The target was a YopX protein domain-containing protein from Gammaproteobacteria.

Target sequence: MFDLVDIVEAFEQPYKMECVLIADQVFKGDRNQHRQEAGQIGSKHDAYFNAKHFNSYVGRFMYMNNEVARSGDKIIIREYGFGEIIWDKETNILKAVHYGTSIDREMHYSCKKI

Starting minibinder sequence: GNFYGMTEEEAVNLGVKKSFRILKGVKGVSEEKARKGALIFRDFAKEKLSEDIPKDPFIFYEESKEEIKKRYPNLSEEVVKVLAKSLERLFFQ

Backbone model:
């Protein structure tokens, strides 16, 4: 069911979250090449969403918004073949999918709005 | 920059391959245009390796977009965005 209030909040107004890194999974390439930029498991990171289709970030990873979509209780920000952010409003889990120069990885964060 | 486990040349070459793959997925971009775009990425990457670049990836991305648009004014906005993001990924990821 489409919820206009949620879409307005997700797409039109910037907001910040405090996120704790809970997983960092490499699914292509050598984990050691970029692992340290995500931080240690349990570390705290800022996340910033800006609904004007320009810049969002989670920790030190920048995502240039190209498409914002909704799939049920998830908000998805896609950046072509460079990556995507998937925020699940039901579980408060944010997944940051990253297609880097040398590795492909998926980071999971437990987040709350601030 | 920090290309842990790779030479600068190896990192640039991986970025060329990634740029080519992504550009082929952009609507209206032929394989020939994707190849040319990937080589444009390579040329800019080599220039940036010998330059001081902004520490802020958002600034670096925006400046790269403007440089690419100025030098290659016939590239579509989507191609320019892909190239600038490829540069940002190379130097900040």
């Amino acid at each position: 069911m489409f919820d206009l209030v949620d879409i307005v909040e997700a797409f039109e107004q910037p907001y910040k979250m405090e996120c704790v890194l809970i997983a960092d999974q490499v699914f292509k390439g050598d984990r050691n090449q970029h692992r340290q930029e995500a931080g240690q498991i349990g570390s705290k990171h800022d996340a910033y969403f800006n609904a004007k289709h320009f810049n969002s970030y989670v920790g030190r990873f920048m995502y240039m918004n190209n498409e914002v979509a909704r799939s049920g209780d998830k908000i998805i920000i896609r950046e072509y073949g460079f990556g995507e952010i998937i925020w699940d409003k039901e579980t408060n889990i944010l997944k940051a999918v990253h297609y880097g120069t040398s590795i492909d990885r998926e980071m999971h964060y437990s987040c709350k709005k601030i | 920059g920090n290309f842990y486990g790779m030479t600068e040349e190896e990192a640039v070459n991986l970025g060329v391959k990634k740029s080519f793959r992504i550009l082929k997925g952009v609507k209206g971009v032929s394989e020939e245009k994707a190849r040319k775009g990937a080589l444009i990425f390579r040329d800019f990457a080599k220039e940036k390796l010998s330059e001081d670049i902004p520490k802020d990836p958002f600034i670096f991305y925006e400046e790269s977009k403007e440089e690419i648009k100025k030098r290659y004014p016939n590239l579509s906005e989507e191609v320019v965005k892909v190239l600038a993001k490829s540069l940002e990924r190379l130097f900040f990821q």

The structures and binding effects described here are a prediction model's estimates, presumably reasonable but never measured.

The first variant combined L14R and K85E. Binder Leu14 had grazed target Thr101 and Ser102, while Lys85 had formed a salt bridge with target Glu79, hydrogen-bonded to the Met62 backbone and lain against Met64 and Phe82. With these swaps in place, predicted binding fell, and the starting design remained the incumbent. No reliable pose emerged, possibly because Glu85 brought like charge up to Glu79.

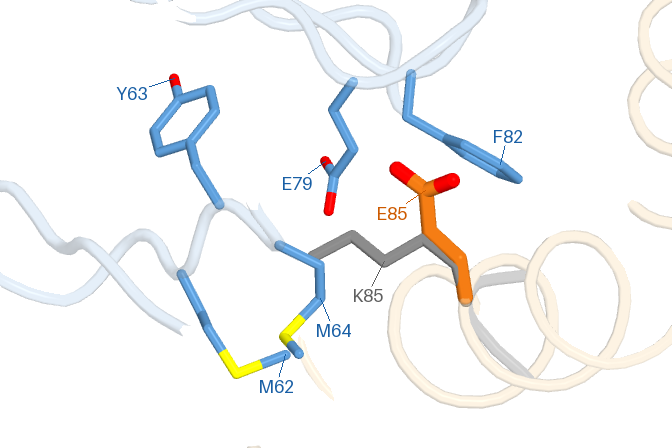
K85E laid onto the earlier pose near target Met62, Glu79 and Phe82, with the old side chain gray, the new one orange and target residues blue. Here and below, any dashes link polar atoms that lie close in one sampled model; some don't hold up in repeat predictions, and the text doesn't count them.

Next came L14D, Y61F, V82H and E88A. Beyond Leu14's light contact, binder Tyr61 had rested on target Met62 and Met64, Val82 had met Tyr80 and Phe82, and Glu88 had brushed Met62. The set was predicted to reduce affinity relative to the incumbent. The complex was too uncertain to single out a cause, though a polar histidine may have suited the aromatic patch less well than valine.

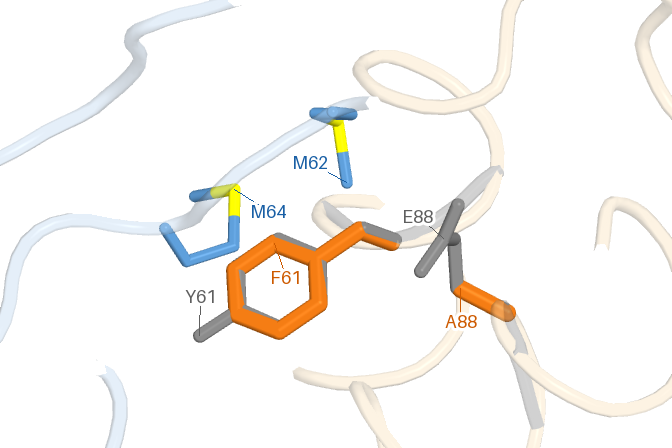
Y61F and E88A laid onto the earlier pose beside target Met62 and Met64.

K18Y was paired with Q93N. Binder Lys18 had hydrogen-bonded to the backbone of target Tyr99 and Gly100, and Gln93 had leaned on Phe61 and His98. In this variant, the modelled bond with the target was stronger, making it the incumbent. Tyr18 kept the hydrogen bond to Tyr99 and spread across target Phe82, Gly100 and Thr101, whereas Asn93 made only glancing contacts. The ring's broader footprint may have outweighed the loss of binder Tyr4's contact with Gln33 and Met6's with Ser102.

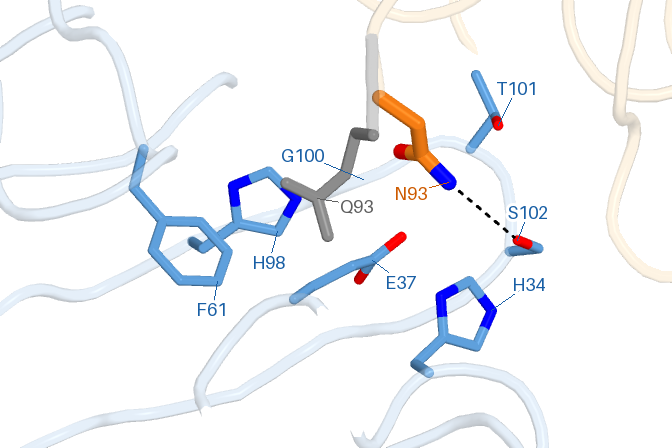
Q93N among target His34, Glu37, His98, Gly100 and Thr101.

Y4F and K85H followed. Binder Tyr4 now lay against target His34 and hydrogen-bonded to Glu37, while Lys85 still paired with Glu79. With both in place, predicted binding fell steeply, and the incumbent stayed. There was no dependable pose to inspect, but phenylalanine lacks tyrosine's hydroxyl, and a short, mostly neutral histidine would be a poor partner for Glu79.

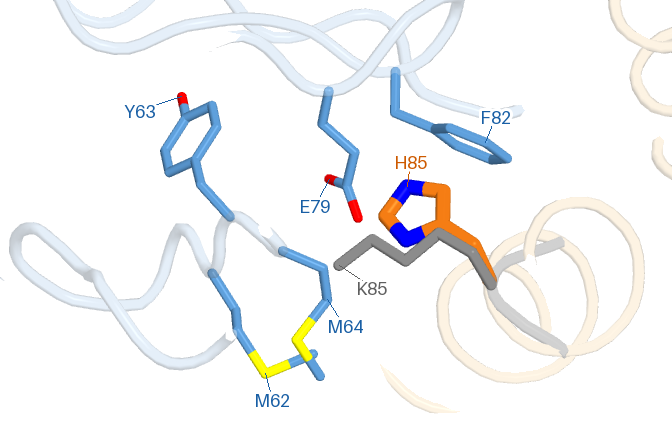
K85H laid onto the earlier pose near target Met62, Met64, Glu79 and Phe82.

Y4W came with S86D, replacing the same tyrosine and a binder serine at the edge of target Phe82. Compared with the incumbent, the pair was predicted to reduce affinity greatly. The binder could not be placed with confidence. Tryptophan may have fitted the loop site badly, or aspartate may have been costly to shield from water beside an aromatic ring.

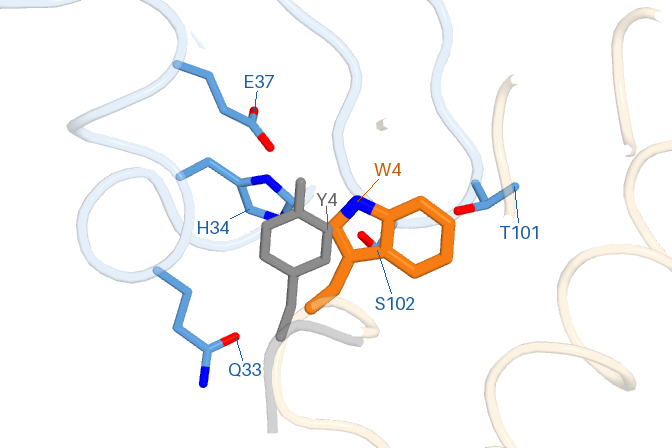
Y4W laid onto the earlier pose near target Gln33, His34 and Glu37.

Y4E and V82S changed binder Tyr4, the partner of target Glu37, and binder Val82, which sat against target Phe82. In this variant, the computed bond was much weaker than in the incumbent. No pose was trustworthy. Glutamate could have been repelled by Glu37, and serine would have offered Phe82 little nonpolar surface.

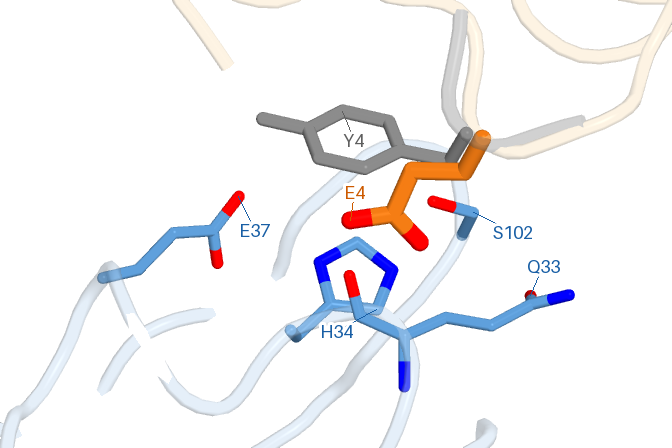
Y4E laid onto the earlier pose near target Gln33, His34 and Glu37.

Another variant joined Y4F, F58Q and K85L. Besides the contacts of Tyr4 and Lys85, this involved binder Phe58, which lay across target Asn55 and Met62. With the three in place, expected binding dropped sharply, and none was kept. The binding geometry was unresolved. Leucine could mimic lysine's hydrocarbon stem but not its charged tip, and glutamine was presumably a poorer cover for methionine than a ring.

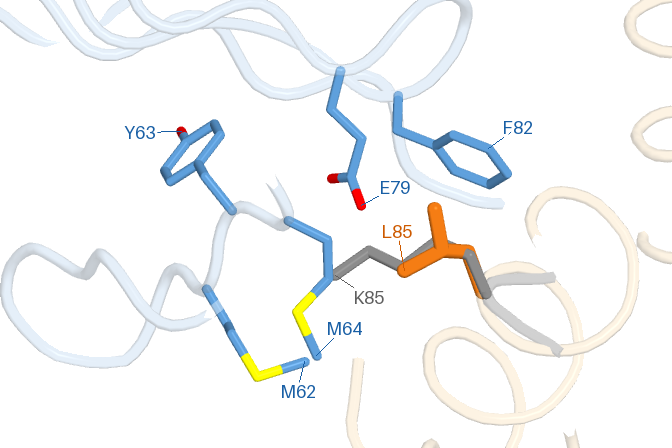
K85L laid onto the earlier pose near target Met62, Met64, Glu79 and Phe82.

Y18I, V26T, Y61I and V82S were tried together. Binder Tyr18 had spanned target Phe82 and the Tyr99 to Thr101 stretch, Val26 had skimmed Tyr80, Tyr61 had met Met64, and Val82 had met Phe82. The combination was predicted to bind far less well than the incumbent. It yielded no credible complex. Among several possible causes, isoleucine's side chain could not hydrogen-bond to the Tyr99 backbone.

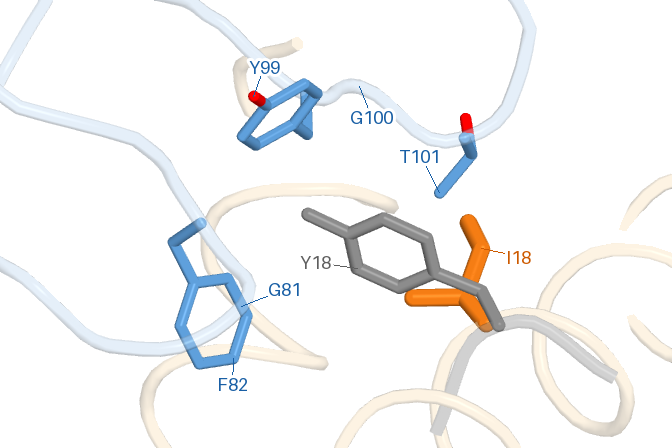
Y18I laid onto the earlier pose near target Phe82, Tyr99, Gly100 and Thr101.

G1Q, L14E and L90F altered the periphery: binder Gly1 had no lasting target contact, and Leu14 and Leu90 only brushed target Thr101. In this variant, the modelled bond was stronger, and it became the incumbent. Gln1 remained free, while Glu14 and Phe90 still just grazed Thr101, so the contacts did not explain the gain.

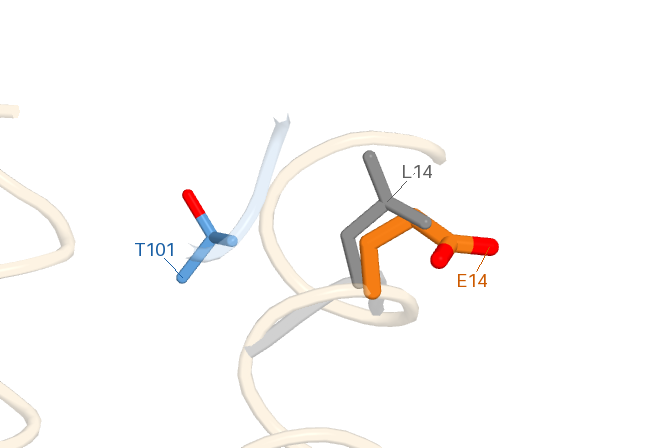
L14E beside target Thr101.

The next variant carried Y18K, I22L, E78K and N93Q, two of which restored starting residues. Binder Tyr18 had hydrogen-bonded to the target's Tyr99 backbone, Ile22 had covered Gly81 and Phe82, Glu78 had hydrogen-bonded to Tyr80, and Asn93 had made only faint contacts. With these in place, predicted binding rose sharply, and all four entered the incumbent.

Lys18 now hydrogen-bonded to the backbone of target Gly81, Tyr99 and Gly100. Gln93, seated differently than at the start, bonded to the Thr101 and Ser102 backbone, the Ser102 side chain and Arg105. Leu22 stayed against Phe82, while Lys78 and binder Val82 left the interface. Binder Tyr4 gained a backbone-to-backbone bond with target Asp30 and a contact with Ile103, and Met6 regained Ser102. The richer hydrogen bonding probably helped, although no swap could be credited alone.

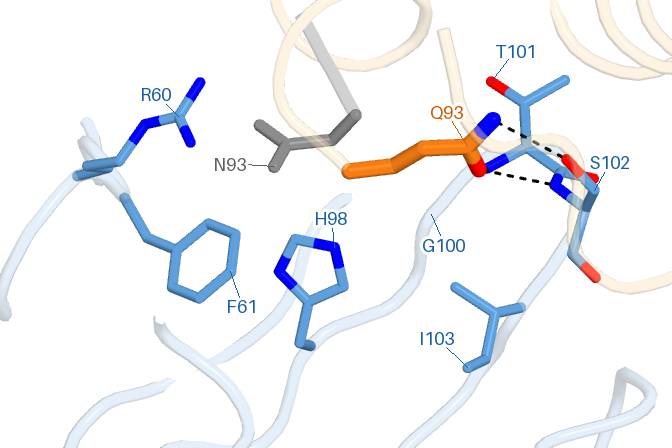
N93Q near target His98, Gly100, Thr101, Ser102 and Ile103.

Y4M, K18N, P57E and K85R then replaced binder Tyr4 and Lys18 in those new arrangements, Pro57 against target Tyr57 and Met62, and Lys85 at Glu79. Compared with the incumbent, they were predicted to reduce affinity severely. The pose was uncertain. Asparagine may have been too short to span Lys18's backbone partners, and arginine, though still positive, has a broad tip that may not have fitted Lys85's site.

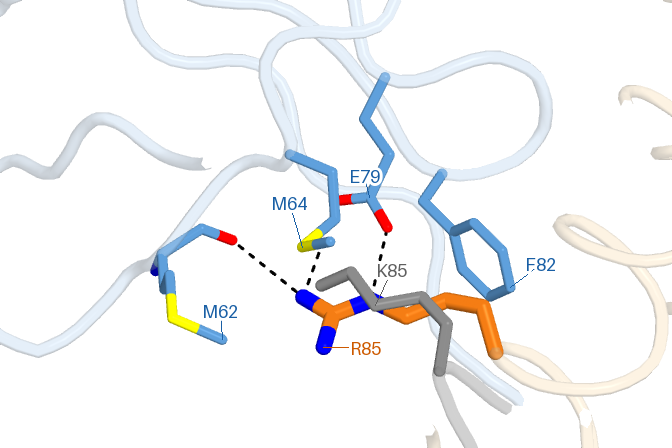
K85R near target Met62, Met64, Glu79 and Phe82.

E14A was combined with R89I. In the incumbent, binder Glu14 had by now formed a salt bridge with target Lys28. Arg89 had bridged to Glu79, hydrogen-bonded to the backbone of Met62, Phe82 and Tyr99, and lain against Phe82, His98 and Gly100. In this variant, the computed bond was far weaker, and both swaps were discarded. Ala14 merely skimmed Thr101, Ile89 retained only Phe82, and binder Tyr4 lost its bond to Asp30. Nonpolar contact apparently could not replace the charge pairs and backbone bonds.

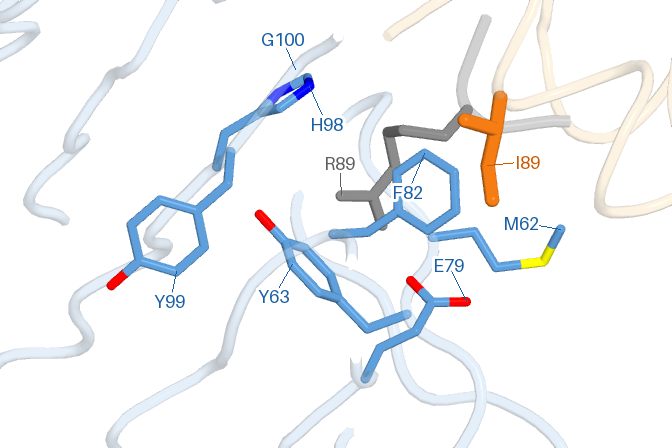
R89I among target Met62, Glu79, Phe82, His98 and Tyr99.

G15A, F58L, K85R and Q93F came next. Binder Gly15 had lightly touched target Thr101, Phe58 had covered Asn55 and Met62, Lys85 had held Glu79, and Gln93 had bonded to the Thr101 and Ser102 loop. With this set in place, predicted binding fell far below the incumbent's. No convincing arrangement was found. Phenylalanine could not supply Gln93's side-chain hydrogen bonds, and arginine at 85 was again a suspect.

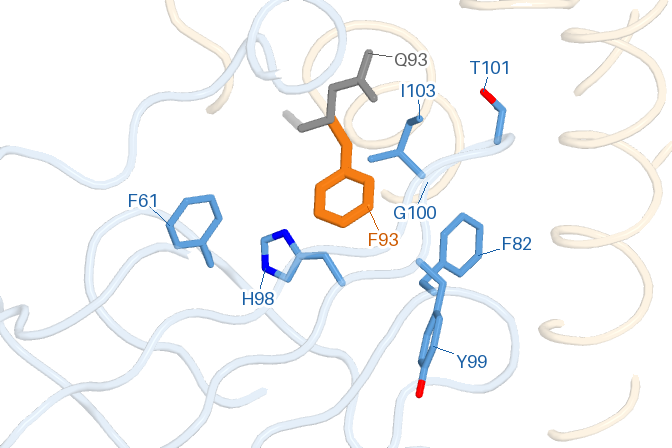
Q93F near target His98, Gly100, Thr101 and Ile103.

E66K and S86M changed binder Glu66, which had no persistent target contact, and Ser86, which hardly reached target Phe82. The pair was predicted to enhance affinity, and it was carried forward as the incumbent. Met86 settled against Phe82 and Lys66 stayed clear, while binder Asp56 lost a hydrogen bond to target Tyr57. A flexible, nonpolar methionine plausibly suited the ring, consistent with the earlier loss involving aspartate here, though the charge reversal at 66 could also have contributed.

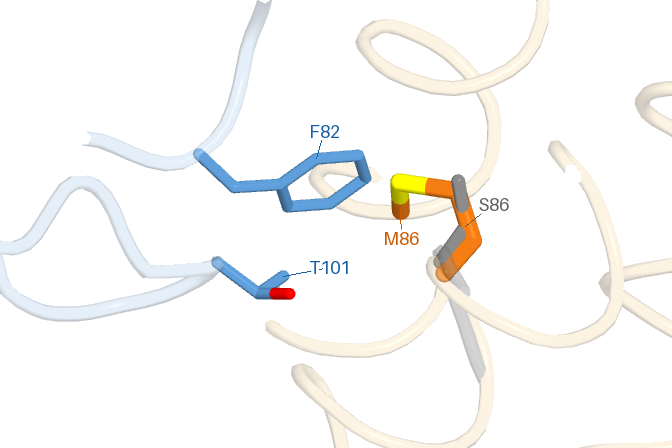
S86M beside target Phe82 and Thr101.

Q1M, F3M, F58E and F91H formed another set. Binder Gln1 and Phe3 had grazed target Gln33 and Ser102 respectively, Phe58 had rested on Met62, and Phe91 had no regular partner. In this variant, the modelled bond was much weaker than in the incumbent. Only Glu58 of the new residues touched the target, probably an awkward charge against Met62. Elsewhere, the binder's Tyr4, Glu14 and Arg89 lost their bonds to target Asp30, Lys28 and Tyr99 respectively, suggesting a wider shift in seating.

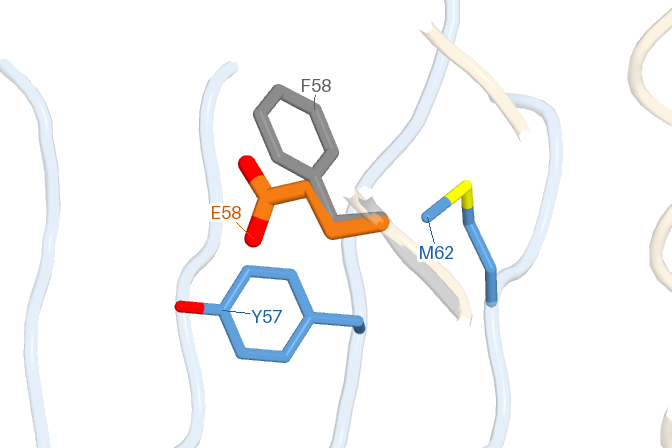
F58E near target Tyr57 and Met62, with the old binder laid onto the new pose.

F3M, Y4F, F91W and F92L addressed both ends of the binder. Tyr4 had nestled against target Gly29, Ser102 and Ile103 while bonding to Asp30. Phe3 had brushed Ser102, Phe92 had brushed Phe61 and His98, and Phe91 had been free. With these in place, expected binding fell steeply, leaving the incumbent unchanged. Met3 moved to target Arg35, the Phe4 backbone bonded to Gln33, and Trp91 and Leu92 met Arg60. These gains seemingly failed to repay the loss of Glu14's salt bridge and Arg89's hold on target Tyr99 and Gly100.

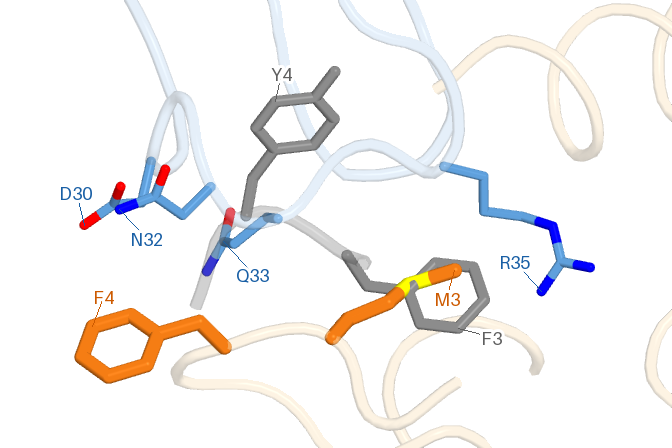
Y4F and F3M near target Asp30, Asn32, Gln33 and Arg35, with the old binder laid onto the new pose.

Y4W and E14W put tryptophans in place of binder Tyr4, beside target Asp30 and Ile103, and Glu14, the partner of Lys28. Against the incumbent, they were predicted to reduce affinity greatly. The model gave no firm pose. The salt bridge could not have survived, and the large rings may have crowded the target's loops.

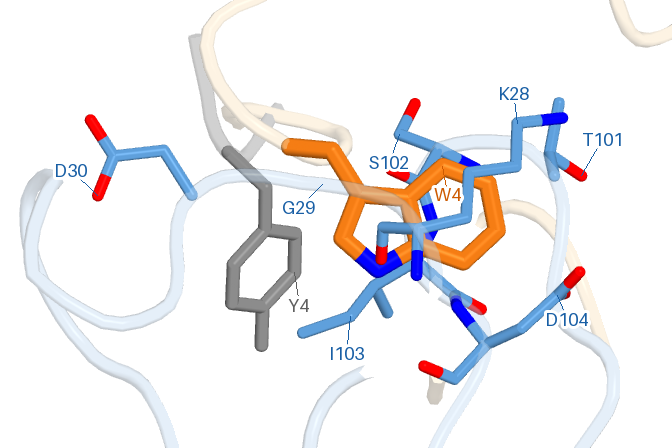
Y4W laid onto the earlier pose near target Gly29, Asp30, Ser102 and Ile103.

F3M, K18R, F91W and F92Q replaced binder Lys18, bonded to the target backbone at Gly81, Tyr99 and Gly100, along with three phenylalanines that made little or no contact. In this variant, the computed bond was far weaker, and the incumbent stood. Its placement was unreliable. Arginine may not have reproduced the geometry of lysine's compact tip, but F3M and F91W had also appeared together in an earlier large loss.

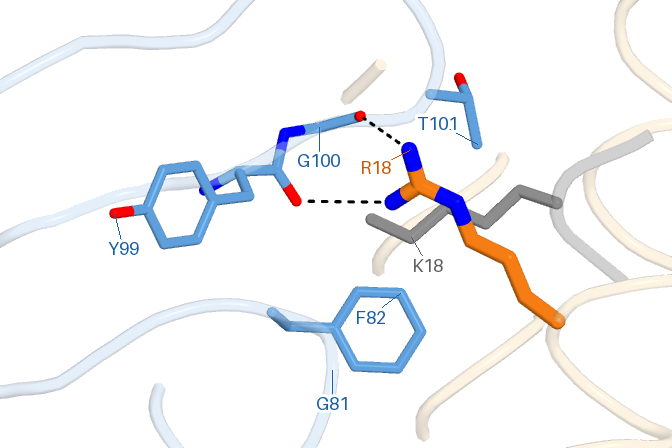
K18R near target Gly81, Phe82, Tyr99 and Gly100.

The best design overall was the one reached with E66K and S86M. It differed from the start by G1Q, L14E, I22L, E66K, E78K, S86M and L90F, had a confidently modelled interface, and was predicted to bind far better.

Its sequence: QNFYGMTEEEAVNEGVKKSFRLLKGVKGVSEEKARKGALIFRDFAKEKLSEDIPKDPFIFYEESKKEIKKRYPNLSEKVVKVLAKMLERFFFQ

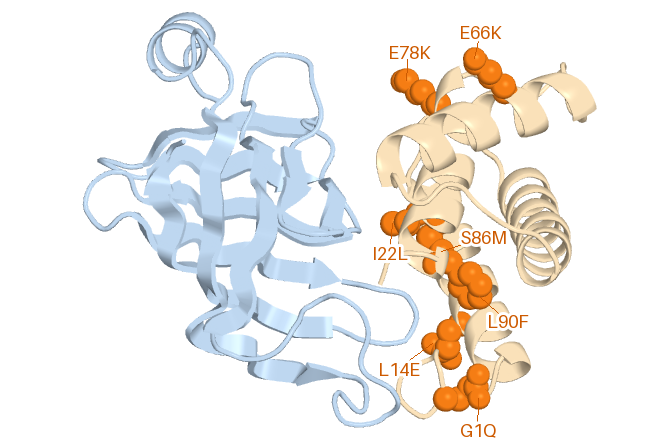
The whole final complex, with the target pale blue, the binder pale orange and the side chains that differ from the start as orange spheres.

The predictions favored a binder that combined long polar side chains with nonpolar cover. At the center, binder Lys85 and Arg89 both paired with target Glu79 and bonded to exposed backbone, and Lys18 tied together Gly81, Tyr99 and Gly100. Tyrosine was workable at 18, but the best designs had lysine. Around them, binder Leu22 and Met86 covered target Phe82, while Pro57, Phe58 and Tyr61 covered the patch formed by Met62 and Met64. At the rim, the predictions favored Glu14 opposite target Lys28, Tyr4 between the Asp30 and Ile103 loops, Phe90 against Thr101, and Gln93's amide beside Thr101 and Ser102.

They disfavored every variant that replaced Tyr4, Phe58, Lys85 or Arg89, even when the chemistry was conserved, as well as those placing acidic or small polar side chains against the Met62 and Phe82 patches. Because every variant carried several swaps, these were patterns across combinations, and the share due to any single position remained uncertain.